The target was an FHA domain-containing protein from a Deltaproteobacteria bacterium.

Target sequence: MTHDTAIRLSSYARDGASLSVKAFIAKHGEHFLARAMADGALKPTPEARDEHKTTHKIRLPGTDGEGDVRLDDPSSLYLYPIGDLSSPVGVGRAATNRVCIDDVSISAHHAELELKDGRIYVTDKGSTNGTWVGGRPTPFAAAVEVSFGKGIVFGDVGVTLLGAAQVVDFLELADFES

Starting minibinder sequence: MASLADAARNLSLAWIDYLLLIIQYIKAKKKSKGSKKSKKRLRKLKKKIKKAKKRYEEKREEYREAKEEYRKSQ

Predicted structure:
Amino acid sequence: MTHDTAIRLSSYARDGASLSVKAFIAKHGEHFLARAMADGALKPTPEARDEHKTTHKIRLPGTDGEGDVRLDDPSSLYLYPIGDLSSPVGVGRAATNRVCIDDVSISAHHAELELKDGRIYVTDKGSTNGTWVGGRPTPFAAAVEVSFGKGIVFGDVGVTLLGAAQVVDFLELADFES
Amino acid sequence: MASLADAARNLSLAWIDYLLLIIQYIKAKKKSKGSKKSKKRLRKLKKKIKKAKKRYEEKREEYREAKEEYRKSQ
Repeated sequence: MTHDTAIRLSSYARDGASLSVKAFIAKHGEHFLARAMADGALKPTPEARDEHKTTHKIRLPGTDGEGDVRLDDPSSLYLYPIGDLSSPVGVGRAATNRVCIDDVSISAHHAELELKDGRIYVTDKGSTNGTWVGGRPTPFAAAVEVSFGKGIVFGDVGVTLLGAAQVVDFLELADFES
Repeated sequence: MASLADAARNLSLAWIDYLLLIIQYIKAKKKSKGSKKSKKRLRKLKKKIKKAKKRYEEKREEYREAKEEYRKSQ
């Protein structure tokens, strides 16, 4: 049993196609962290899979000039639902975090997310490998704003903050048909 | 150790940059009315996306190389 809380982008496809953004928020929450992973990158609990199978190529949206941008491999995009931010939300490798990232570079209790005055902040909680926002390491114990257009790196794992509207937009781009 | 960790962070940052440009493109495409100005913006974003994809691919290769060097040193 894996404790990683990531959900494949494709799991949202039906609701993304059928629900208004407001209804999507009511069902799935407003805030998400997005991460790219190859299929098989999420390990089940300690019975490690053959790592050579994880060399699966991550395919990126097509940009061959004449067509629109679309995701070539939407199965590589995962979302961590953050859920209700009325109180701080833990991020870490331990299953007790609401955002559980099962990666060896992530501390058990790596960081916290907070919503304050309509803005989202990340605070590193003494992690071993650090937290970066917008490519800069976060200061010790400081809450750093995460705005749209900036990324977060927890240890070696990069994520970006998405709202539900952006998730729905991404689902429209992803085209889960061959 | 620091080389592998740096390569991993660089790969993560390159992926984030690429993803955010795709999101900008989606947003611009939805606002487009087909005007000359909006078409110019879309072409500029596609160009940035192509560059970001190439950079991501370069960082992925650098990460693969750093991981192999780390394994050899163990």

All structures and binding effects were predicted by computation, and none was measured experimentally.

The first design changed the starting binder, the initial reference, with Ile16Val and Tyr18Leu in helix 1. Ile16 had rested against target Gly151 and Gly158, and Tyr18 against target Leu60. The design ranked far worse and could not be placed reliably on the target. Both smaller side chains may have left gaps.

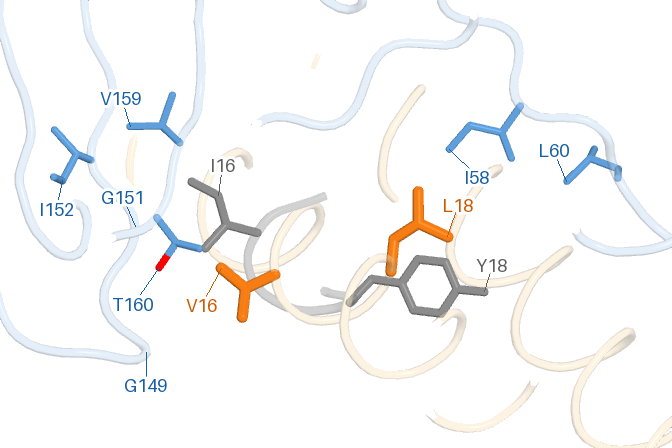
Ile16Val and Tyr18Leu near target Leu60, Gly151 and Thr160, with old side chains gray, new ones orange and target residues blue. Only one of the repeated predictions is pictured each time, with dashes for its possible hydrogen bonds; the description keeps to bonds found in a majority of the models.

Arg9His and Lys46Tyr came next. Arg9 had touched target Trp132 and formed a salt bridge with target Asp156, while Lys46, in helix 2, had hydrogen-bonded to the backbone of target Gly67. The design came out behind in the prediction, with an uncertain placement. Losing positive charge beside acidic target loops was a plausible cause.

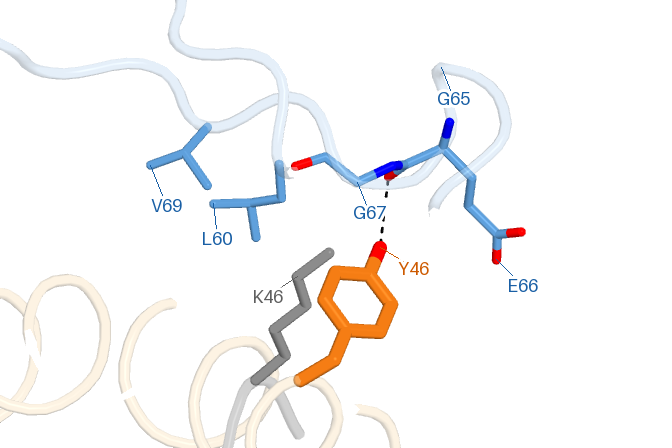
Lys46Tyr near target Glu66, Gly67 and Val69.

Ala8Met and Ser12Gln altered an alanine lying against target Asp156 and a serine hydrogen-bonded to the backbone of target Asp156 and Gly158. The combination was computed to be unfavorable. Met8 only grazed Asp156, Gln12 kept just the Gly158 hydrogen bond, and binder Arg9 lost its salt bridge. The longer side chains probably fitted this close approach poorly.

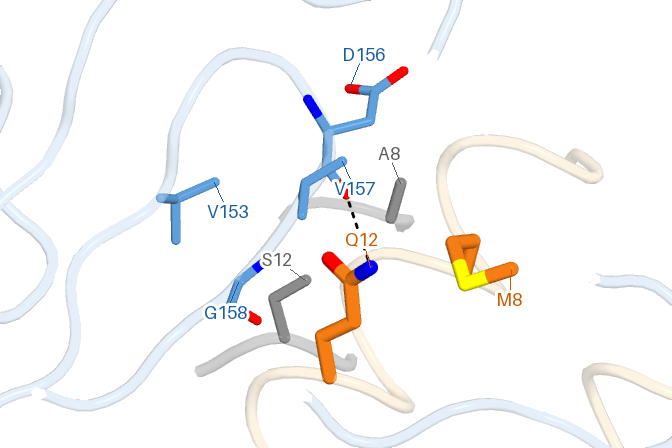
Ser12Gln and Ala8Met beside target Asp156, Val157 and Gly158.

Ile16Leu was paired with Lys46Tyr, changing the residues that met the target's two strand glycines and its Gly67 backbone, respectively. This design fell far behind in the prediction. No dependable binding arrangement emerged. Since leucine and isoleucine are equal in size, side-chain shape may have mattered at position 16, although the tyrosine could also have contributed.

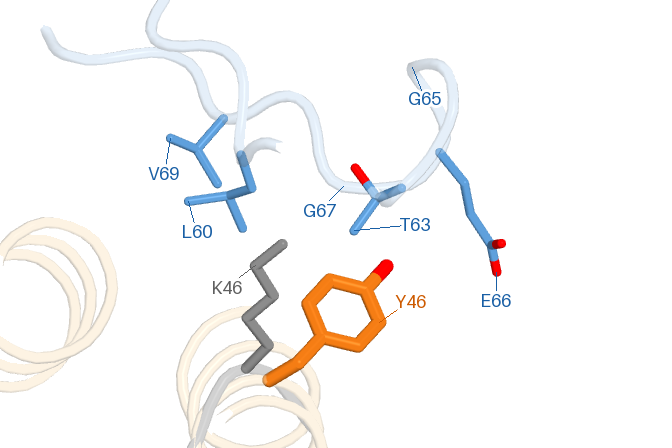
Lys46Tyr beside target Leu60, Thr63 and Gly67.

Leu20Asp and Ile26Met replaced a leucine touching target Gly149 and Lys150 and an isoleucine touching target Asp169 and Leu173. The design was predicted to bind more tightly and became the reference. Asp20 formed a salt bridge with Lys150, Met26 additionally reached target Phe170, and binder Arg60 paired with target Asp73. Charge pairing, fuller hydrophobic contact or both could have explained the gain.

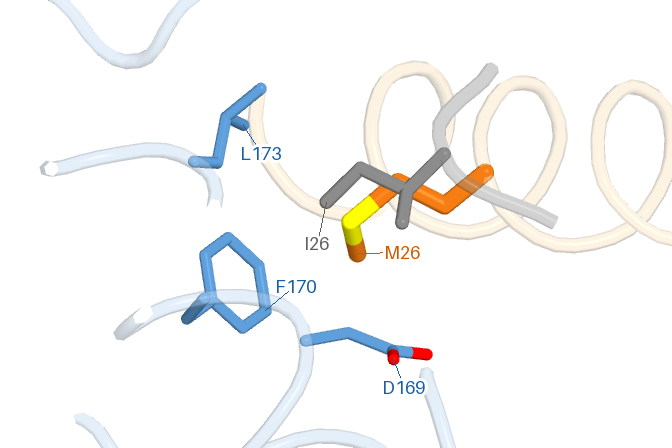
Ile26Met against target Asp169, Phe170 and Leu173.

Ile16His and Ile23Leu changed the isoleucine over target Gly151 and Gly158 and another that contacted target Gly149 and Phe170. The result ranked far worse, and its position on the target was unresolved. A polar ring probably suited the flat glycine surface poorly, though its effect was not separated from that of Leu23.

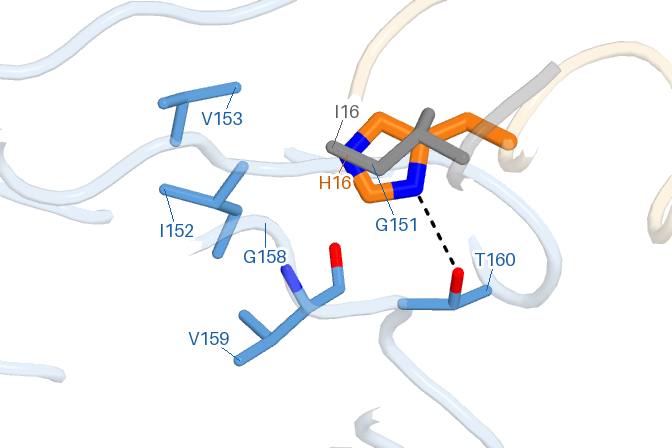
Ile16His near target Gly151, Val153 and Gly158.

Leu11Ala and Ile49Tyr followed. Leu11 had brushed target Ala38, and Ile49, in helix 2, had leaned on target Val69. The changes were computed to be unfavorable. Neither new residue held a lasting contact, and the binder shifted, losing salt bridges to target Asp68 and Asp156. Tyrosine may have been too bulky to sit against Val69.

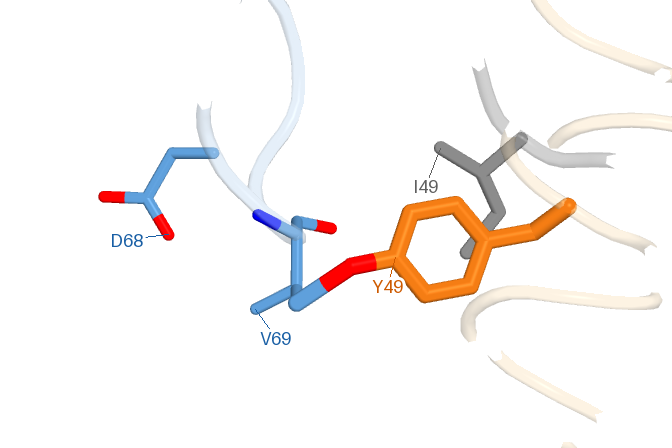
Ile49Tyr beside target Asp68 and Val69.

Ala5Met and Ser12Gly replaced an alanine at the fringe of target Asp156 and the serine bonded to the target backbone. The prediction put this design far behind, without a trustworthy placement. Glycine lacks a hydroxyl and tends to destabilize helices, and either property could have hurt.

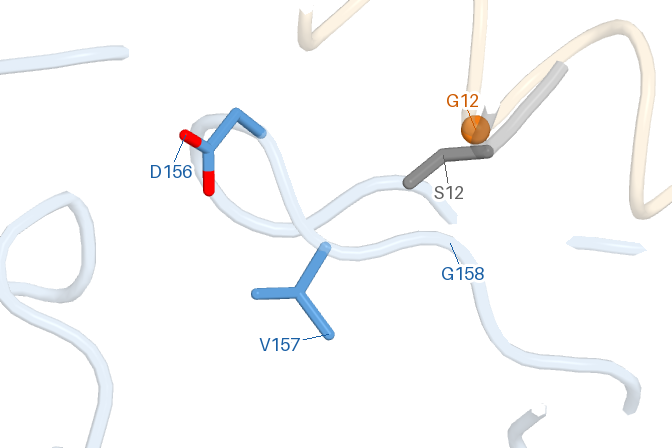
Ser12Gly beside target Asp156, Val157 and Gly158.

Ile23Met was combined with Lys30Gly. Ile23 had lain against target Gly149 and Phe170, and Lys30 had formed a salt bridge with target Asp169. Binding was predicted to be much weaker. Met23 touched target Gln166 and Phe170, but the bridge was gone, and the binder moved so that its Ile22 and Met26 left Phe170. Losing both charge pairing and packing along this target helix probably accounted for the decline.

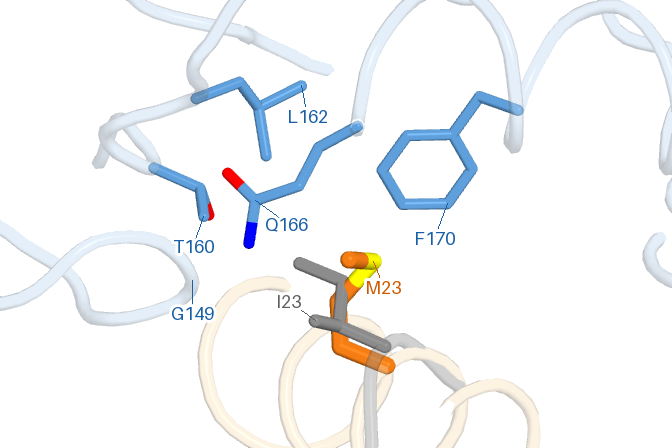
Ile23Met among target Gly149, Gln166 and Phe170.

Ala5Ser and Glu57Leu changed the alanine skimming target Asp156 and a helix 2 glutamate near the similarly charged target Asp72. The design ranked about level with the reference and was not kept. Ser5 hydrogen-bonded to Asp156, and Leu57 lightly touched Asp72. These apparently helpful differences did not explain the unchanged ranking.

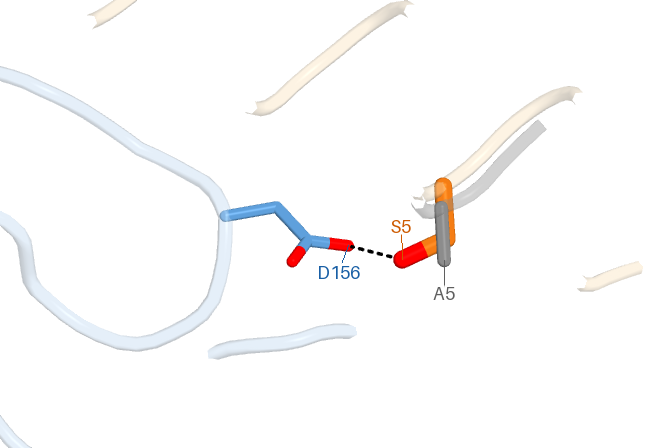
Ala5Ser beside target Asp156.

Ser12Phe and Tyr56Ala altered the serine bonded to the backbone of target Asp156 and Gly158 and a helix 2 tyrosine that grazed target Ala36. The design ranked far worse, with no reliable fit to the target. Phenylalanine could not supply serine's hydrogen bonds and was probably too large for the space.

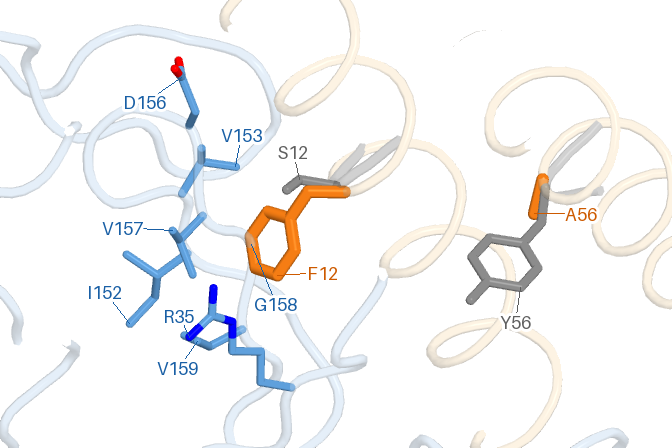
Ser12Phe and Tyr56Ala overlaid on the reference's pose, near target Arg35, Asp156 and Gly158.

Ala8Val and Met26Arg replaced an alanine in slight contact with target Asp156 and the methionine against target Asp169, Phe170 and Leu173. The pair was computed to be strongly unfavorable, and the complex was poorly defined. Despite the nearby aspartate, arginine's charge may have been ill suited to a largely hydrophobic patch.

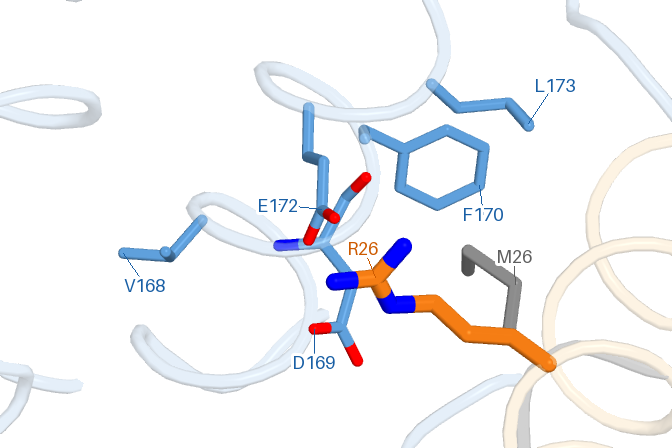
Met26Arg overlaid on the reference's pose, beside target Asp169, Phe170 and Leu173.

Asp20Asn and Gln24His changed the aspartate paired with target Lys150 and a glutamine without a persistent target contact. This design was predicted to bind much more weakly, and its placement was doubtful. Asparagine resembles aspartate but lacks its charge, so the missing salt bridge was a likely cause, though His24 could have contributed.

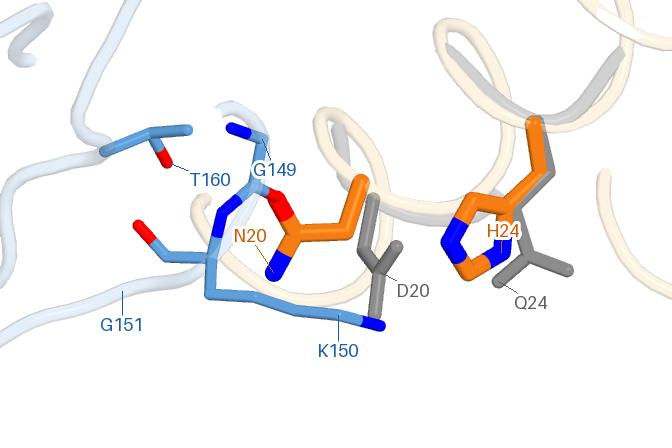
Asp20Asn and Gln24His overlaid on the reference's pose, near target Gly149 and Lys150.

Ala5Ser was next combined with Tyr25Trp. Ala5 had just reached target Asp156, while Tyr25 had hydrogen-bonded to target Asp68 and rested on target Val69. The design came out ahead in the prediction and became the reference. Ser5 hydrogen-bonded to Asp156, and Trp25 met target Leu60 as the binder shifted, giving up salt bridges to target Asp68 and Asp73. Ser5 had brought no net gain alongside Leu57, so the larger ring may have helped, but neither change was tested alone.

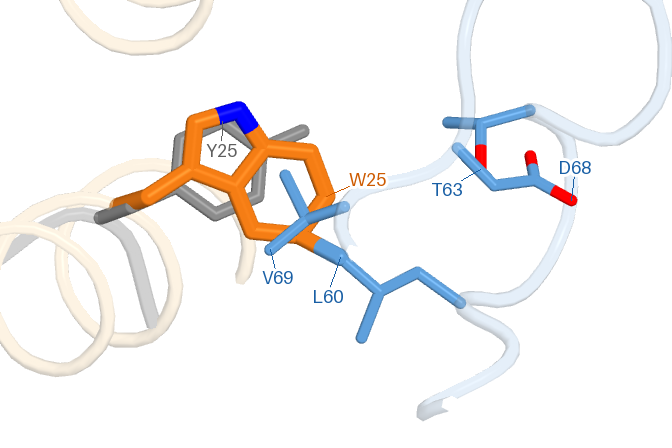
Tyr25Trp near target Leu60, Asp68 and Val69.

Trp25Phe and Tyr63Arg replaced the tryptophan on target Leu60 and a helix 2 tyrosine on target Ala38. The pair was computed to be roughly neutral, and the reference stood. Phe25 lay against target Val69, while Arg63 found no regular partner. Position 25 seemed to accept different aromatic rings.

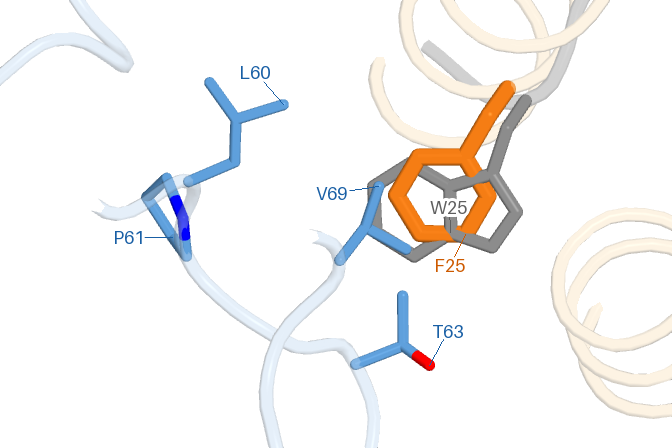
Trp25Phe near target Leu60, Pro61 and Val69.

Trp15Phe and Leu19Met altered the middle of helix 1, where Trp15 had touched target Ala36 and Leu77, and Leu19 target Thr160 and Phe170. The design ranked better and became the reference. Both new residues preserved those contacts, and Phe15 also reached target Ala34 and Arg35. The binder moved, restoring the salt bridges from its Lys29 and Arg60 to target Asp68 and Asp73. A smaller ring and a flexible neighbor may together have seated the helix more snugly.

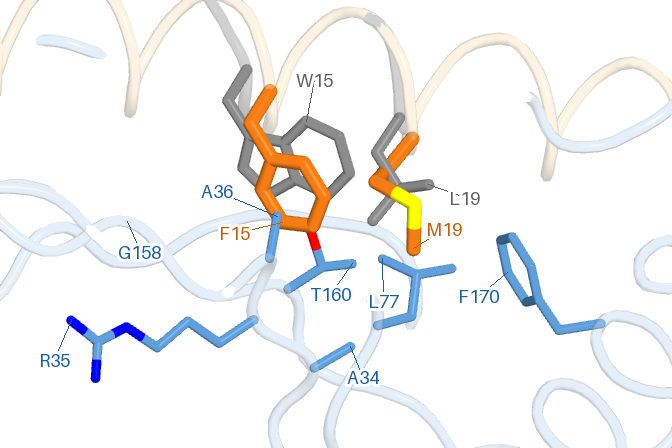
Trp15Phe and Leu19Met among target Ala36, Leu77, Thr160 and Phe170.

Lys44Glu and Lys50Arg changed two helix 2 lysines that had no sustained contact with the target. Predicted binding was essentially unchanged, and neither change was kept. Glu44 remained unengaged, and Arg50 only brushed target Pro61 and Gly65. Both positions were probably too peripheral to matter much.

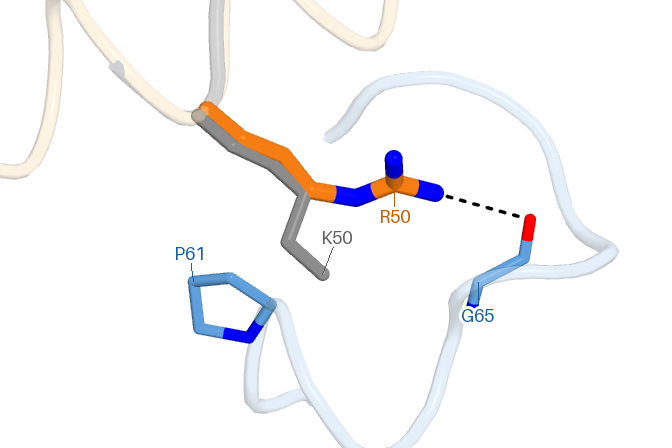
Lys50Arg near target Pro61 and Gly65.

Arg60Ser and Tyr63Leu replaced the arginine paired with target Asp73 and the tyrosine that by then lay against target Asp39. The design came out about even in the prediction and was not adopted. Neither new residue kept hold of the target, suggesting that these helix 2 contacts contributed little.

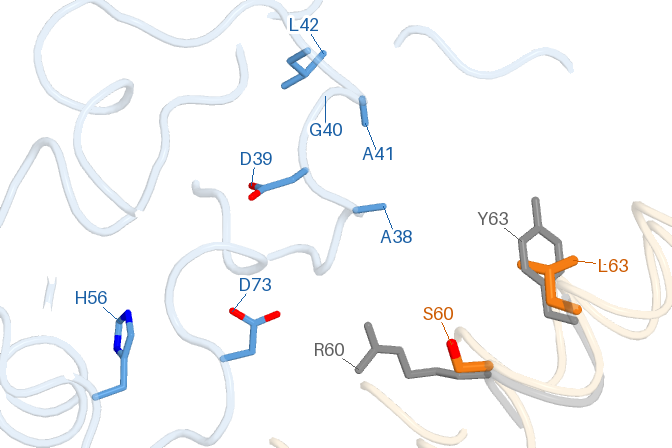
Arg60Ser and Tyr63Leu near target Ala38, Asp39 and Asp73.

The best design overall carried Ala5Ser, Trp15Phe, Leu19Met, Leu20Asp, Tyr25Trp and Ile26Met. It ranked far better than the starting binder, and its interface was predicted with confidence.

Final minibinder sequence: MASLSDAARNLSLAFIDYMDLIIQWMKAKKKSKGSKKSKKRLRKLKKKIKKAKKRYEEKREEYREAKEEYRKSQ

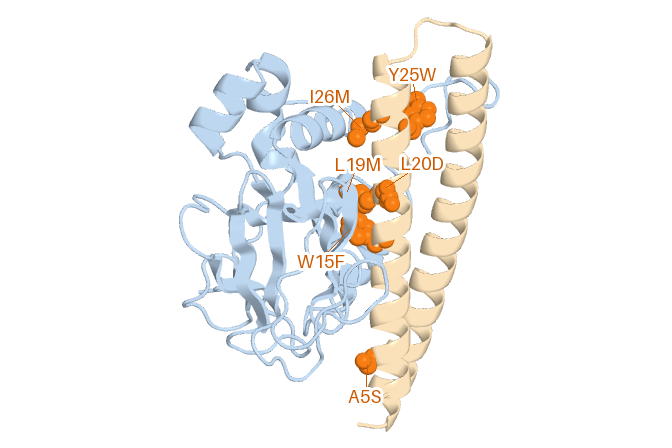
The final complex, with the target pale blue, the binder pale orange and side chains that differ from the start as orange spheres.

For this target, the predictions favored an interface carried mainly by binder helix 1, although paired changes left individual contributions uncertain. Around target Asp156, they favored small residues at binder positions 5 and 8, the charge of Arg9, and Ser12 for backbone hydrogen bonds. The hydrophobic center placed Phe15 on target Ala36 and Leu77, Ile16 over target Gly151 and Gly158, and Met19, Ile22, Ile23 and Met26 around target Phe170, with an aromatic residue at position 25 near target Val69. At the edges, binder Asp20, Lys29 and Lys30 complemented target Lys150, Asp68 and Asp169, respectively.

The predictions disfavored designs that replaced binder Ser12, Ile16 or Ile23, removed the charge of Arg9, Asp20 or Lys30, or put arginine at position 26. In helix 2, designs with tyrosine at position 46 or 49 also fell behind, whereas the changes at positions 44, 50, 57, 60 and 63 were tolerated.